Designing a nanobody against trafficking protein particle complex subunit 2-like protein

The surface our nanobody covers is mostly helical, with a strand and a loop alongside, and it mixes aromatic, aliphatic and charged side chains. It belongs to an arthropod trafficking protein particle complex subunit 2-like protein. The structures and binding effects we discuss may look convincing, but all are computed and none is measured.

The target sequence: MAACISIIAKNNSPLYIATADLDKEIELQYRVNASLDVVEEKCLQKQTPDSRDLYLGLLYATETYKIYGYVTNTKVKFIIIIDSSNTSFRENEVRTMFRNLHNLYSDAVCNPFYIPGEQLTSKNFDKNVRSIINGM

The starting nanobody: QVKLQESGGGLVQPGGSLRLSCASSVPLFSLTVMGWYRQAPGKQRELVAGILRNGSTLYADSVKGRFTISRDDAKNTVFLQMNSLTTEDTAVYYCNAFLLDGADLYEYWGQGTQVTVSS

The two are predicted to dock like this:
């Protein structure tokens, strides 16, 4: 089970956040926002023509959390936070979570009534993201 | 060796104010994110306030409007101004820093300072 999934626009405005434990939401928002500097650093390092991998890997870790990043070609950032005590999550599983999240995001923004840059408030989108949090 | 040293804690009456300081030996240009956590007896440590590299701040709902985090880069110091204190604010307060070194992020903690709000 993931601790947090977040989607951040190119201009760093928040588009979406879901946390498994609402009592931890403020700390997880803090971790997401702190990670954006690391995302920018890694994006600058990946500006080669041969880089096609959207997955940034582990951005940083604390004693409690591991924070992973992924950036779309349109510079939308996905952040997934895993509890450090959760040894069942491996890199391949984190990559799968990001691919599933990217598919959900793409479906949501392909709606002709969605205004780019606005928050993702669809109930169905939230339900599907929370299924990713739960490992489904 | 990075050291974080908190000061400014103590005993204060409800409705009072305290200002916590955290002096850091982390080089200023490498310091990216600072925060204050607190831990009450028998409870888990929780984030109270954070300040990002760009100066943006975050606050726990329980302290929003009463607490203000700030930093003085010339003095390598972060502050927590605590106003309108209640007994629920009694805890050990810890300074926290994340040092960004290239793509690596390192976490550091201070030793803590006791804040007691009591009539």
């Amino acid at each position: 089970m993931a601790a947090c999934i977040s989607i951040i626009a190119k201009n760093n405005s928040p588009l979406y956040i879901a946390t498994a434990d609402l009592d931890k939401e403020i700390e997880l928002q803090y971790r997401v926002n702190a990670s954006l500097d690391v995302v920018e650093e890694k994006c600058l390092q990946k500006q080669t023509p041969d880089s096609r991998d959207l997955y940034l890997g582990l951005l940083y870790a604390t004693e409690t959390y591991k924070i992973y990043g992924y950036v779309t070609n349109t510079k939308v950032k996905f952040i997934i936070i895993i509890d450090s005590s959760n040894t069942s999550f491996r890199e391949n599983e984190v990559r799968t979570m990001f691919r599933n999240l990217h598919n959900l995001y793409s479906d949501a923004v392909c709606n002709p009534f969605y205004i780019p840059g606005e928050q993702l408030t669809s109930k169905n989108f939230d339900k599907n993201v929370r299924s990713i949090i739960n490992g489904m | 060796q990075v050291k974080l040293q908190e000061s400014g804690g103590g005993l204060v009456q409800p409705g009072g104010s305290l200002r916590l300081s955290c002096a850091s030996s982390v080089p200023l240009f490498s310091l990216t994110v600072m925060g204050w956590y607190r831990q009450a007896p028998g409870k888990q440590r929780e984030l109270v306030a954070g300040i990002l590299r760009n100066g943006s701040t975050l606050y726990a709902d329980s302290v929003k409007g009463r607490f203000t985090i700030s930093r003085d880069d010339a003095k390598n110091t972060v502050f927590l101004q605590m106003n309108s204190l209640t007994t629920e604010d009694t805890a050990v307060y810890y300074c926290n820093a994340f040092l960004l070194d290239g793509a690596d992020l390192y976490e550091y903690w201070g030793q803590g300072t006791q804040v007691t709000v009591s009539s």

Numbering runs sequentially along each chain, not by an antibody scheme. At the outset, several binder side chains gather around target Tyr30, while binder Arg53 and Glu107 form salt bridges with target Asp37 and Arg31. The starting design is our first lead, and each variant is built on and compared with the current lead.

1. We begin with Gly35Gln, Gly50Ser, Leu58Phe and Phe98Ala, which together are predicted to destabilize the complex. All four positions lie by target Tyr30: the glycines graze it, and Leu58 and Phe98 pack against it. The variant has no reliable pose. Crowding or lost packing could be responsible, but we cannot single out a substitution.

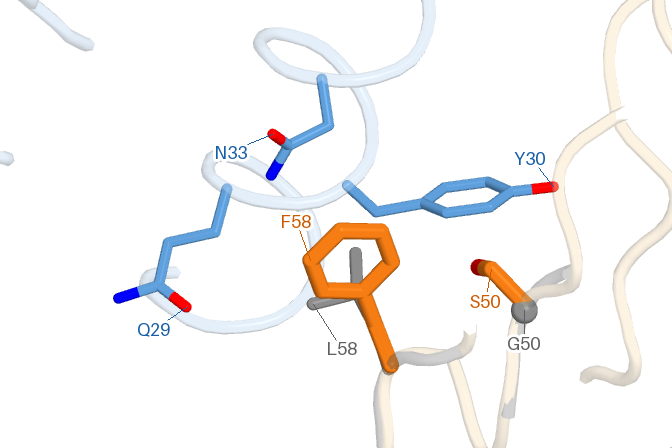
Leu58Phe and Gly50Ser overlaid on the earlier pose near target Gln29, Tyr30 and Asn33, with old side chains gray, new ones orange and target residues blue. These views use one predicted model apiece and draw its polar contacts as dashes; only those that persist from model to model count as bonds in the text.

2. Leu58Arg, Asn96Tyr, Leu105Ile and Glu107Tyr, taken together, are predicted to destabilize the complex. In the lead, Leu58 rests on target Tyr30, Asn96 brushes it, Leu105 meets target Tyr60, and Glu107 pairs with target Arg31. Tyrosine cannot keep that salt bridge, but with no dependable pose the cause stays open.

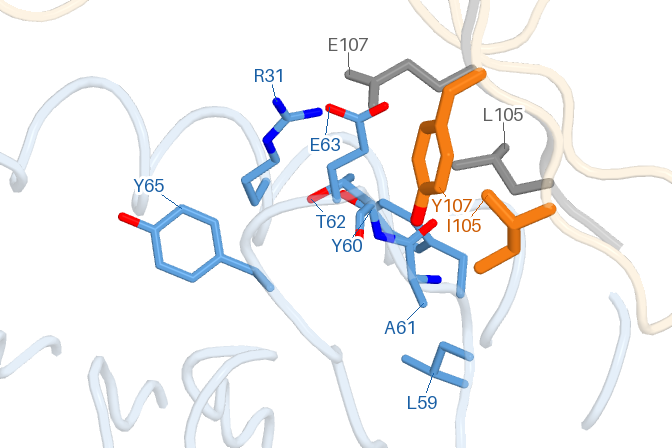
Leu105Ile and Glu107Tyr overlaid on the earlier pose, with target Arg31, Tyr60 and Glu63.

3. Leu105Trp, in CDR3, is predicted to stabilize the complex greatly. Leucine reached only target Tyr60, whereas tryptophan lies along target Leu58, Leu59, Tyr60 and Ala61 and hydrogen-bonds to the Ala61 backbone. The broad ring probably suits this stretch by offering both nonpolar surface and a donor. Elsewhere, binder Phe98 moves from target Tyr30 to Tyr60, and binder Tyr37 gains a hydrogen bond to target Glu27. This becomes the current lead.

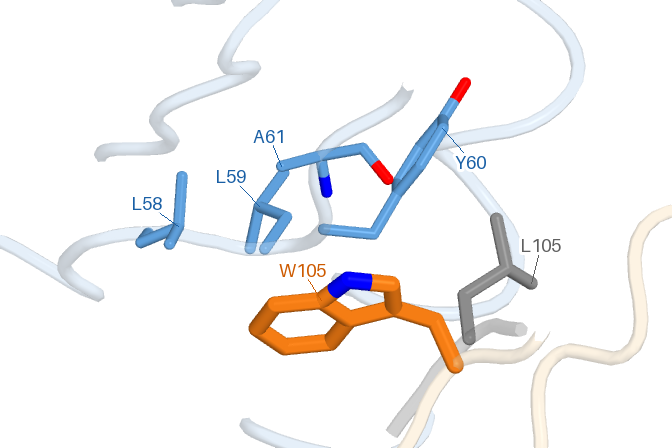
Leu105Trp beside target Leu58, Leu59, Tyr60 and Ala61.

4. For Glu107Pro, the prediction is a strongly destabilized complex. In the current lead, this CDR3 glutamate hydrogen-bonds to the backbone of target Glu63, despite their like charges. Proline gives no trustworthy pose, perhaps because it removes that bond and constrains the loop.

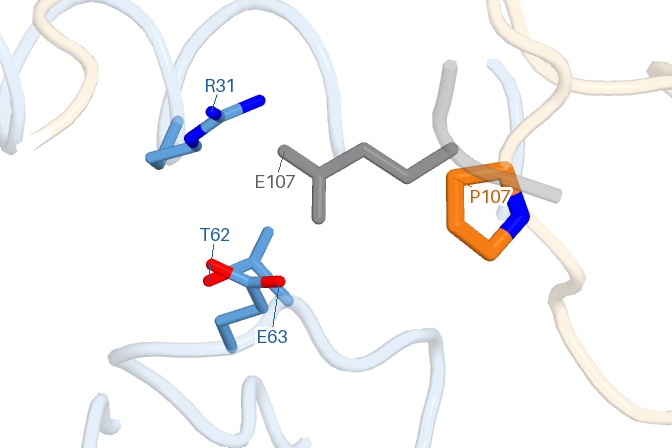
Glu107Pro with target Arg31, Thr62 and Glu63.

5. Phe98Tyr adds a hydroxyl in CDR3 and is predicted to destabilize the complex severely. Phenylalanine packs against target Tyr60, Ala61 and Thr62. Tyrosine keeps Tyr60 and Thr62, and trades the Ala61 packing for a hydrogen bond to its backbone. These contacts do not explain so large a loss, though burying a hydroxyl may be costly.

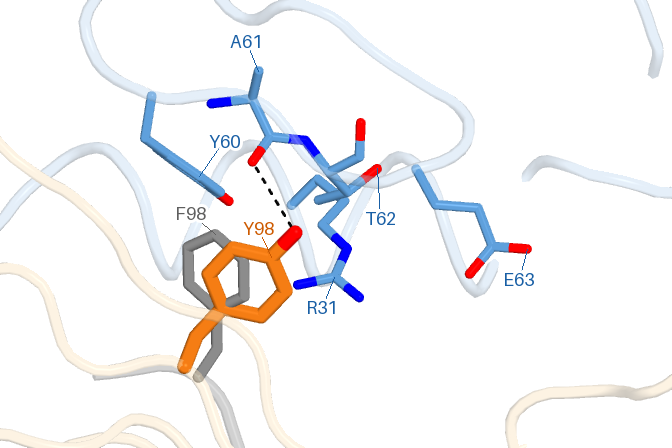
Phe98Tyr near target Tyr60, Ala61 and Thr62.

6. Trp105Thr is predicted to destabilize the complex by a wide margin. Threonine retains only target Tyr60, giving up the rest of that stretch and the backbone hydrogen bond. Binder Glu107 moves away from the like charge of target Glu63, but this apparently cannot make up for a short, polar side chain covering so little.

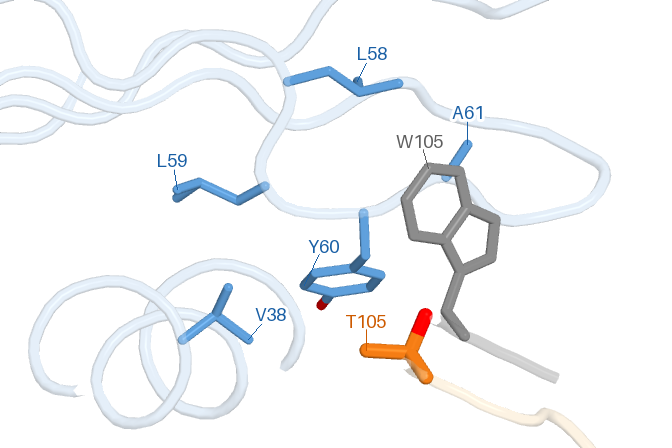
Trp105Thr with target Val38 and Leu58 through Ala61.

7. With Gly35Arg, in CDR1, we see a large predicted destabilization. The glycine just touches target Tyr30, and the arginine variant finds no convincing pose. There is probably too little room for a long side chain, and nearby target Arg31 may repel its charge.

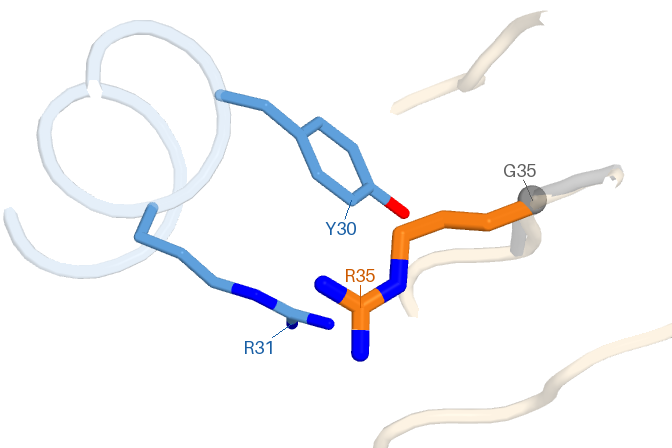
Gly35Arg overlaid on the earlier pose, with target Tyr30 and Arg31.

8. Gly102Asn, in CDR3, is predicted to leave stability essentially unchanged. Glycine skims target Glu41, and asparagine skims Val38, Glu41 and Gln45 without settling against any. This looks like a tolerant edge of the interface. We keep the current lead, whose only substitution is still Leu105Trp.

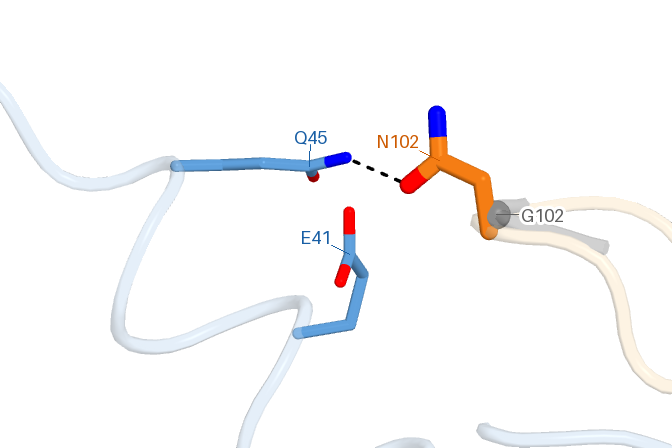
Gly102Asn near target Glu41 and Gln45.

9. Leu31Tyr, Thr32Ser, Gly102Arg and Ala103Ile are jointly predicted to stabilize the complex. In CDR1, Ser32 packs against target Ala34 and Asp37 and hydrogen-bonds to Asp37, where threonine had no lasting contact. Positions 31 and 103 make no persistent contact before or after, and Arg102, like glycine, only brushes target Glu41. The binder's backbone hydrogen bond to target Tyr30 passes from Met34 to Gly35. Binder Val33 gains target Asn33, binder Tyr37 gains Tyr30, and binder Leu52 loses Tyr30 and Ala34. The serine hydroxyl is a plausible contributor, but it is not tested alone. All four substitutions enter the current lead.

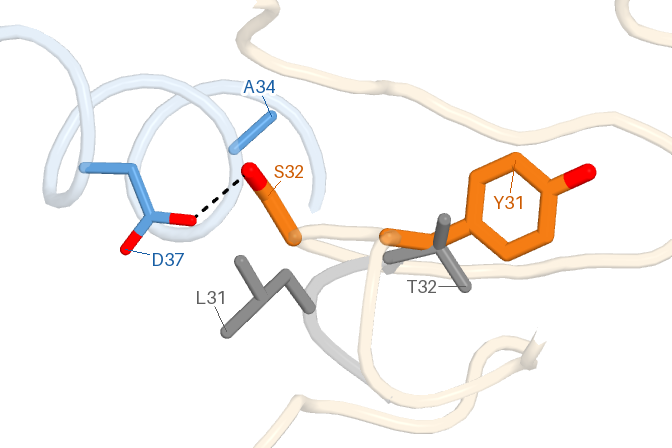
Thr32Ser and Leu31Tyr near target Ala34 and Asp37, with the old binder overlaid on the new pose.

10. Val33Leu, in CDR1, is predicted to destabilize the complex. Valine fits against target Tyr30, Asn33 and Ala34, while leucine loses Asn33. The more compact side chain seems to match this helix face better.

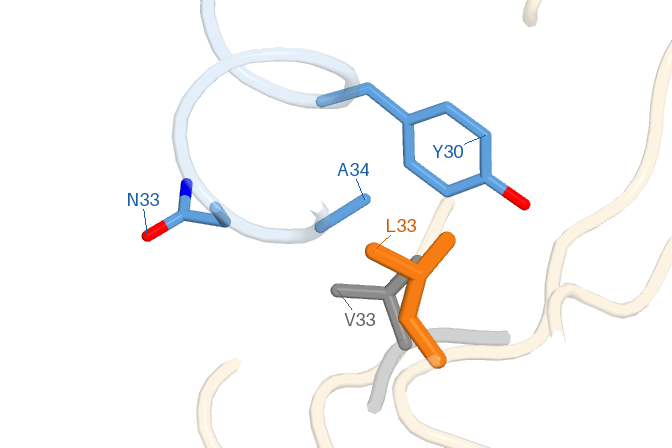
Val33Leu against target Tyr30, Asn33 and Ala34.

11. A heavily destabilized complex is predicted for Leu58Gln, in CDR2. The binder's leucine lies against target Gln29 and Tyr30, and glutamine yields no reliable pose. Since the earlier variants carrying phenylalanine or arginine here also lose ground, albeit with other substitutions, both leucine's shape and its nonpolar character may matter.

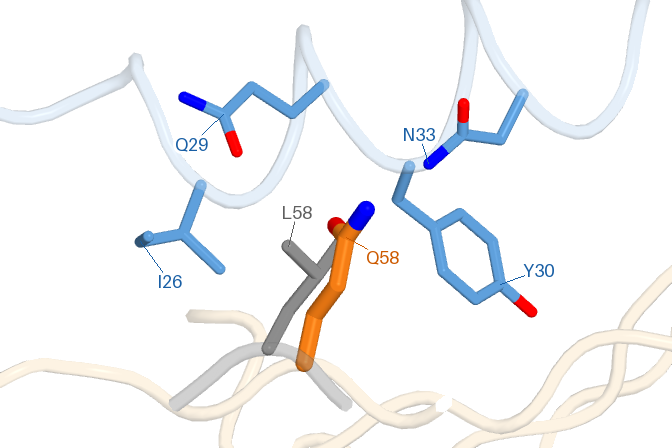
Leu58Gln with target Ile26, Gln29, Tyr30 and Asn33.

12. Gly35Tyr is predicted to destabilize the complex sharply. The glycine backbone now hydrogen-bonds to target Tyr30, and with tyrosine no pose can be trusted. As with arginine, lack of space is the likely explanation.

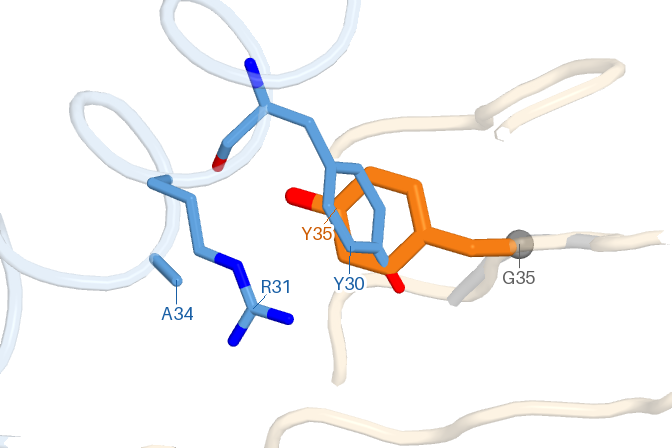
Gly35Tyr overlaid on the earlier pose, with target Tyr30, Arg31 and Ala34.

13. Gly50Ala, in CDR2, makes no appreciable difference to predicted stability. The methyl group turns a glancing contact with target Tyr30 into packing. Binder Arg53 gains packing on target Asp37 and binder Asn96 a backbone hydrogen bond with Tyr30, but binder Phe98 loses target Tyr60. Gains and losses may cancel, and Gly50 stays.

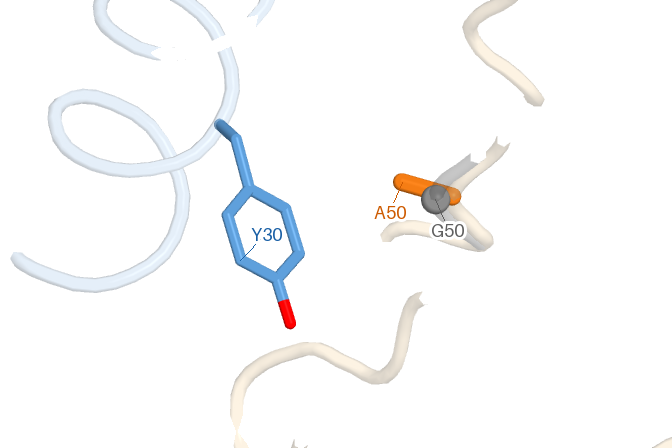
Gly50Ala beside target Tyr30.

14. Trp105Leu restores the starting residue and is predicted to stabilize the complex. In the current lead, tryptophan packs only against target Tyr60, whereas leucine reaches Ala34, Val38 and Tyr60, linking helix and strand. Why does the earlier preference reverse? The substitutions of variant 9 have probably shifted the fit, so that tryptophan no longer has its extra contacts and leucine suits the space. This becomes the current lead.

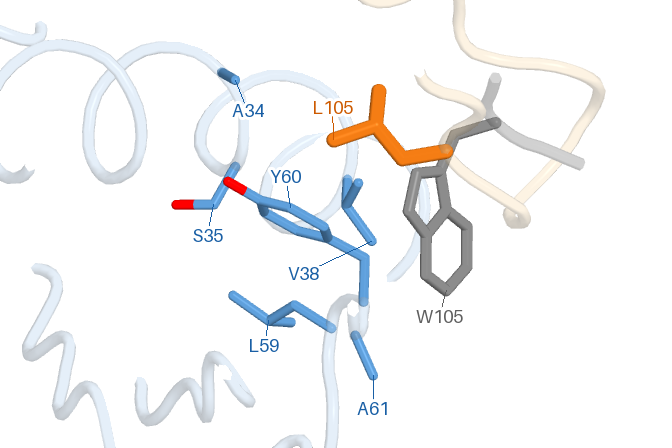
Trp105Leu among target Ala34, Val38 and Tyr60.

15. Gly35Pro, Arg53Phe, Tyr59Phe and Ile103Lys in combination are predicted to destabilize the complex greatly. In the lead, Gly35 hydrogen-bonds to target Tyr30, Arg53 pairs with target Asp37, Tyr59 grazes target Ile26, and Ile103 now rests on target Glu41. No dependable pose emerges. Proline lacks a backbone NH and phenylalanine cannot form a salt bridge, but we cannot apportion the loss.

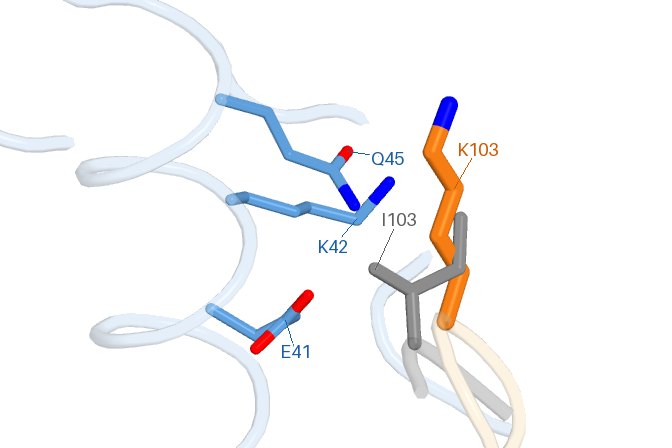
Ile103Lys with target Glu41, Lys42 and Gln45.

The best design overall is variant 14, which differs from the start by Leu31Tyr, Thr32Ser, Gly102Arg and Ala103Ile. Its interface is modelled with confidence, and its complex is predicted to be far more stable than the starting one.

The final sequence: QVKLQESGGGLVQPGGSLRLSCASSVPLFSYSVMGWYRQAPGKQRELVAGILRNGSTLYADSVKGRFTISRDDAKNTVFLQMNSLTTEDTAVYYCNAFLLDRIDLYEYWGQGTQVTVSS

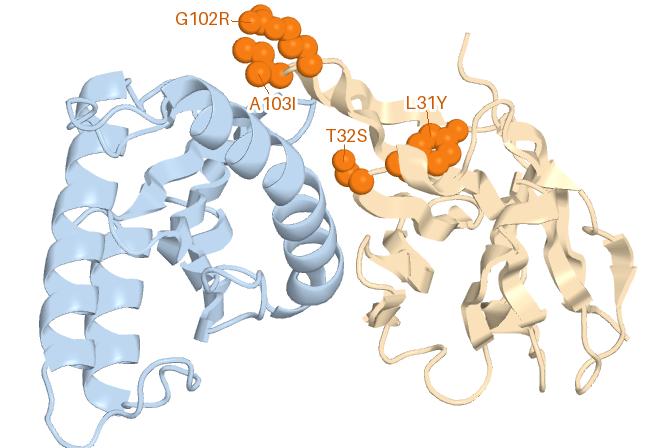
The final complex, with the target pale blue, the binder pale orange and side chains that differ from the start as orange spheres.

So what does this target want? The predictions favor a close, largely nonpolar enclosure of target Tyr30, built from binder Val33, Tyr37, Leu47, Leu58, Asn96 and Phe98, with Gly35 leaving room and supplying a backbone hydrogen bond. Binder position 105 does best with a sizeable hydrophobic side chain against target Tyr60: tryptophan in the starting background, leucine in the final one. Around this core, the favored design places binder Ser32 and Arg53 at target Asp37, binder Glu107 at target Arg31, and binder Tyr37 at target Glu27.

Binder position 50 tolerates alanine, and 102 tolerates asparagine. The predictions argue against bulk at 35, leucine at 33, proline at 107, and polar replacements such as glutamine at 58, tyrosine at 98 or threonine at 105.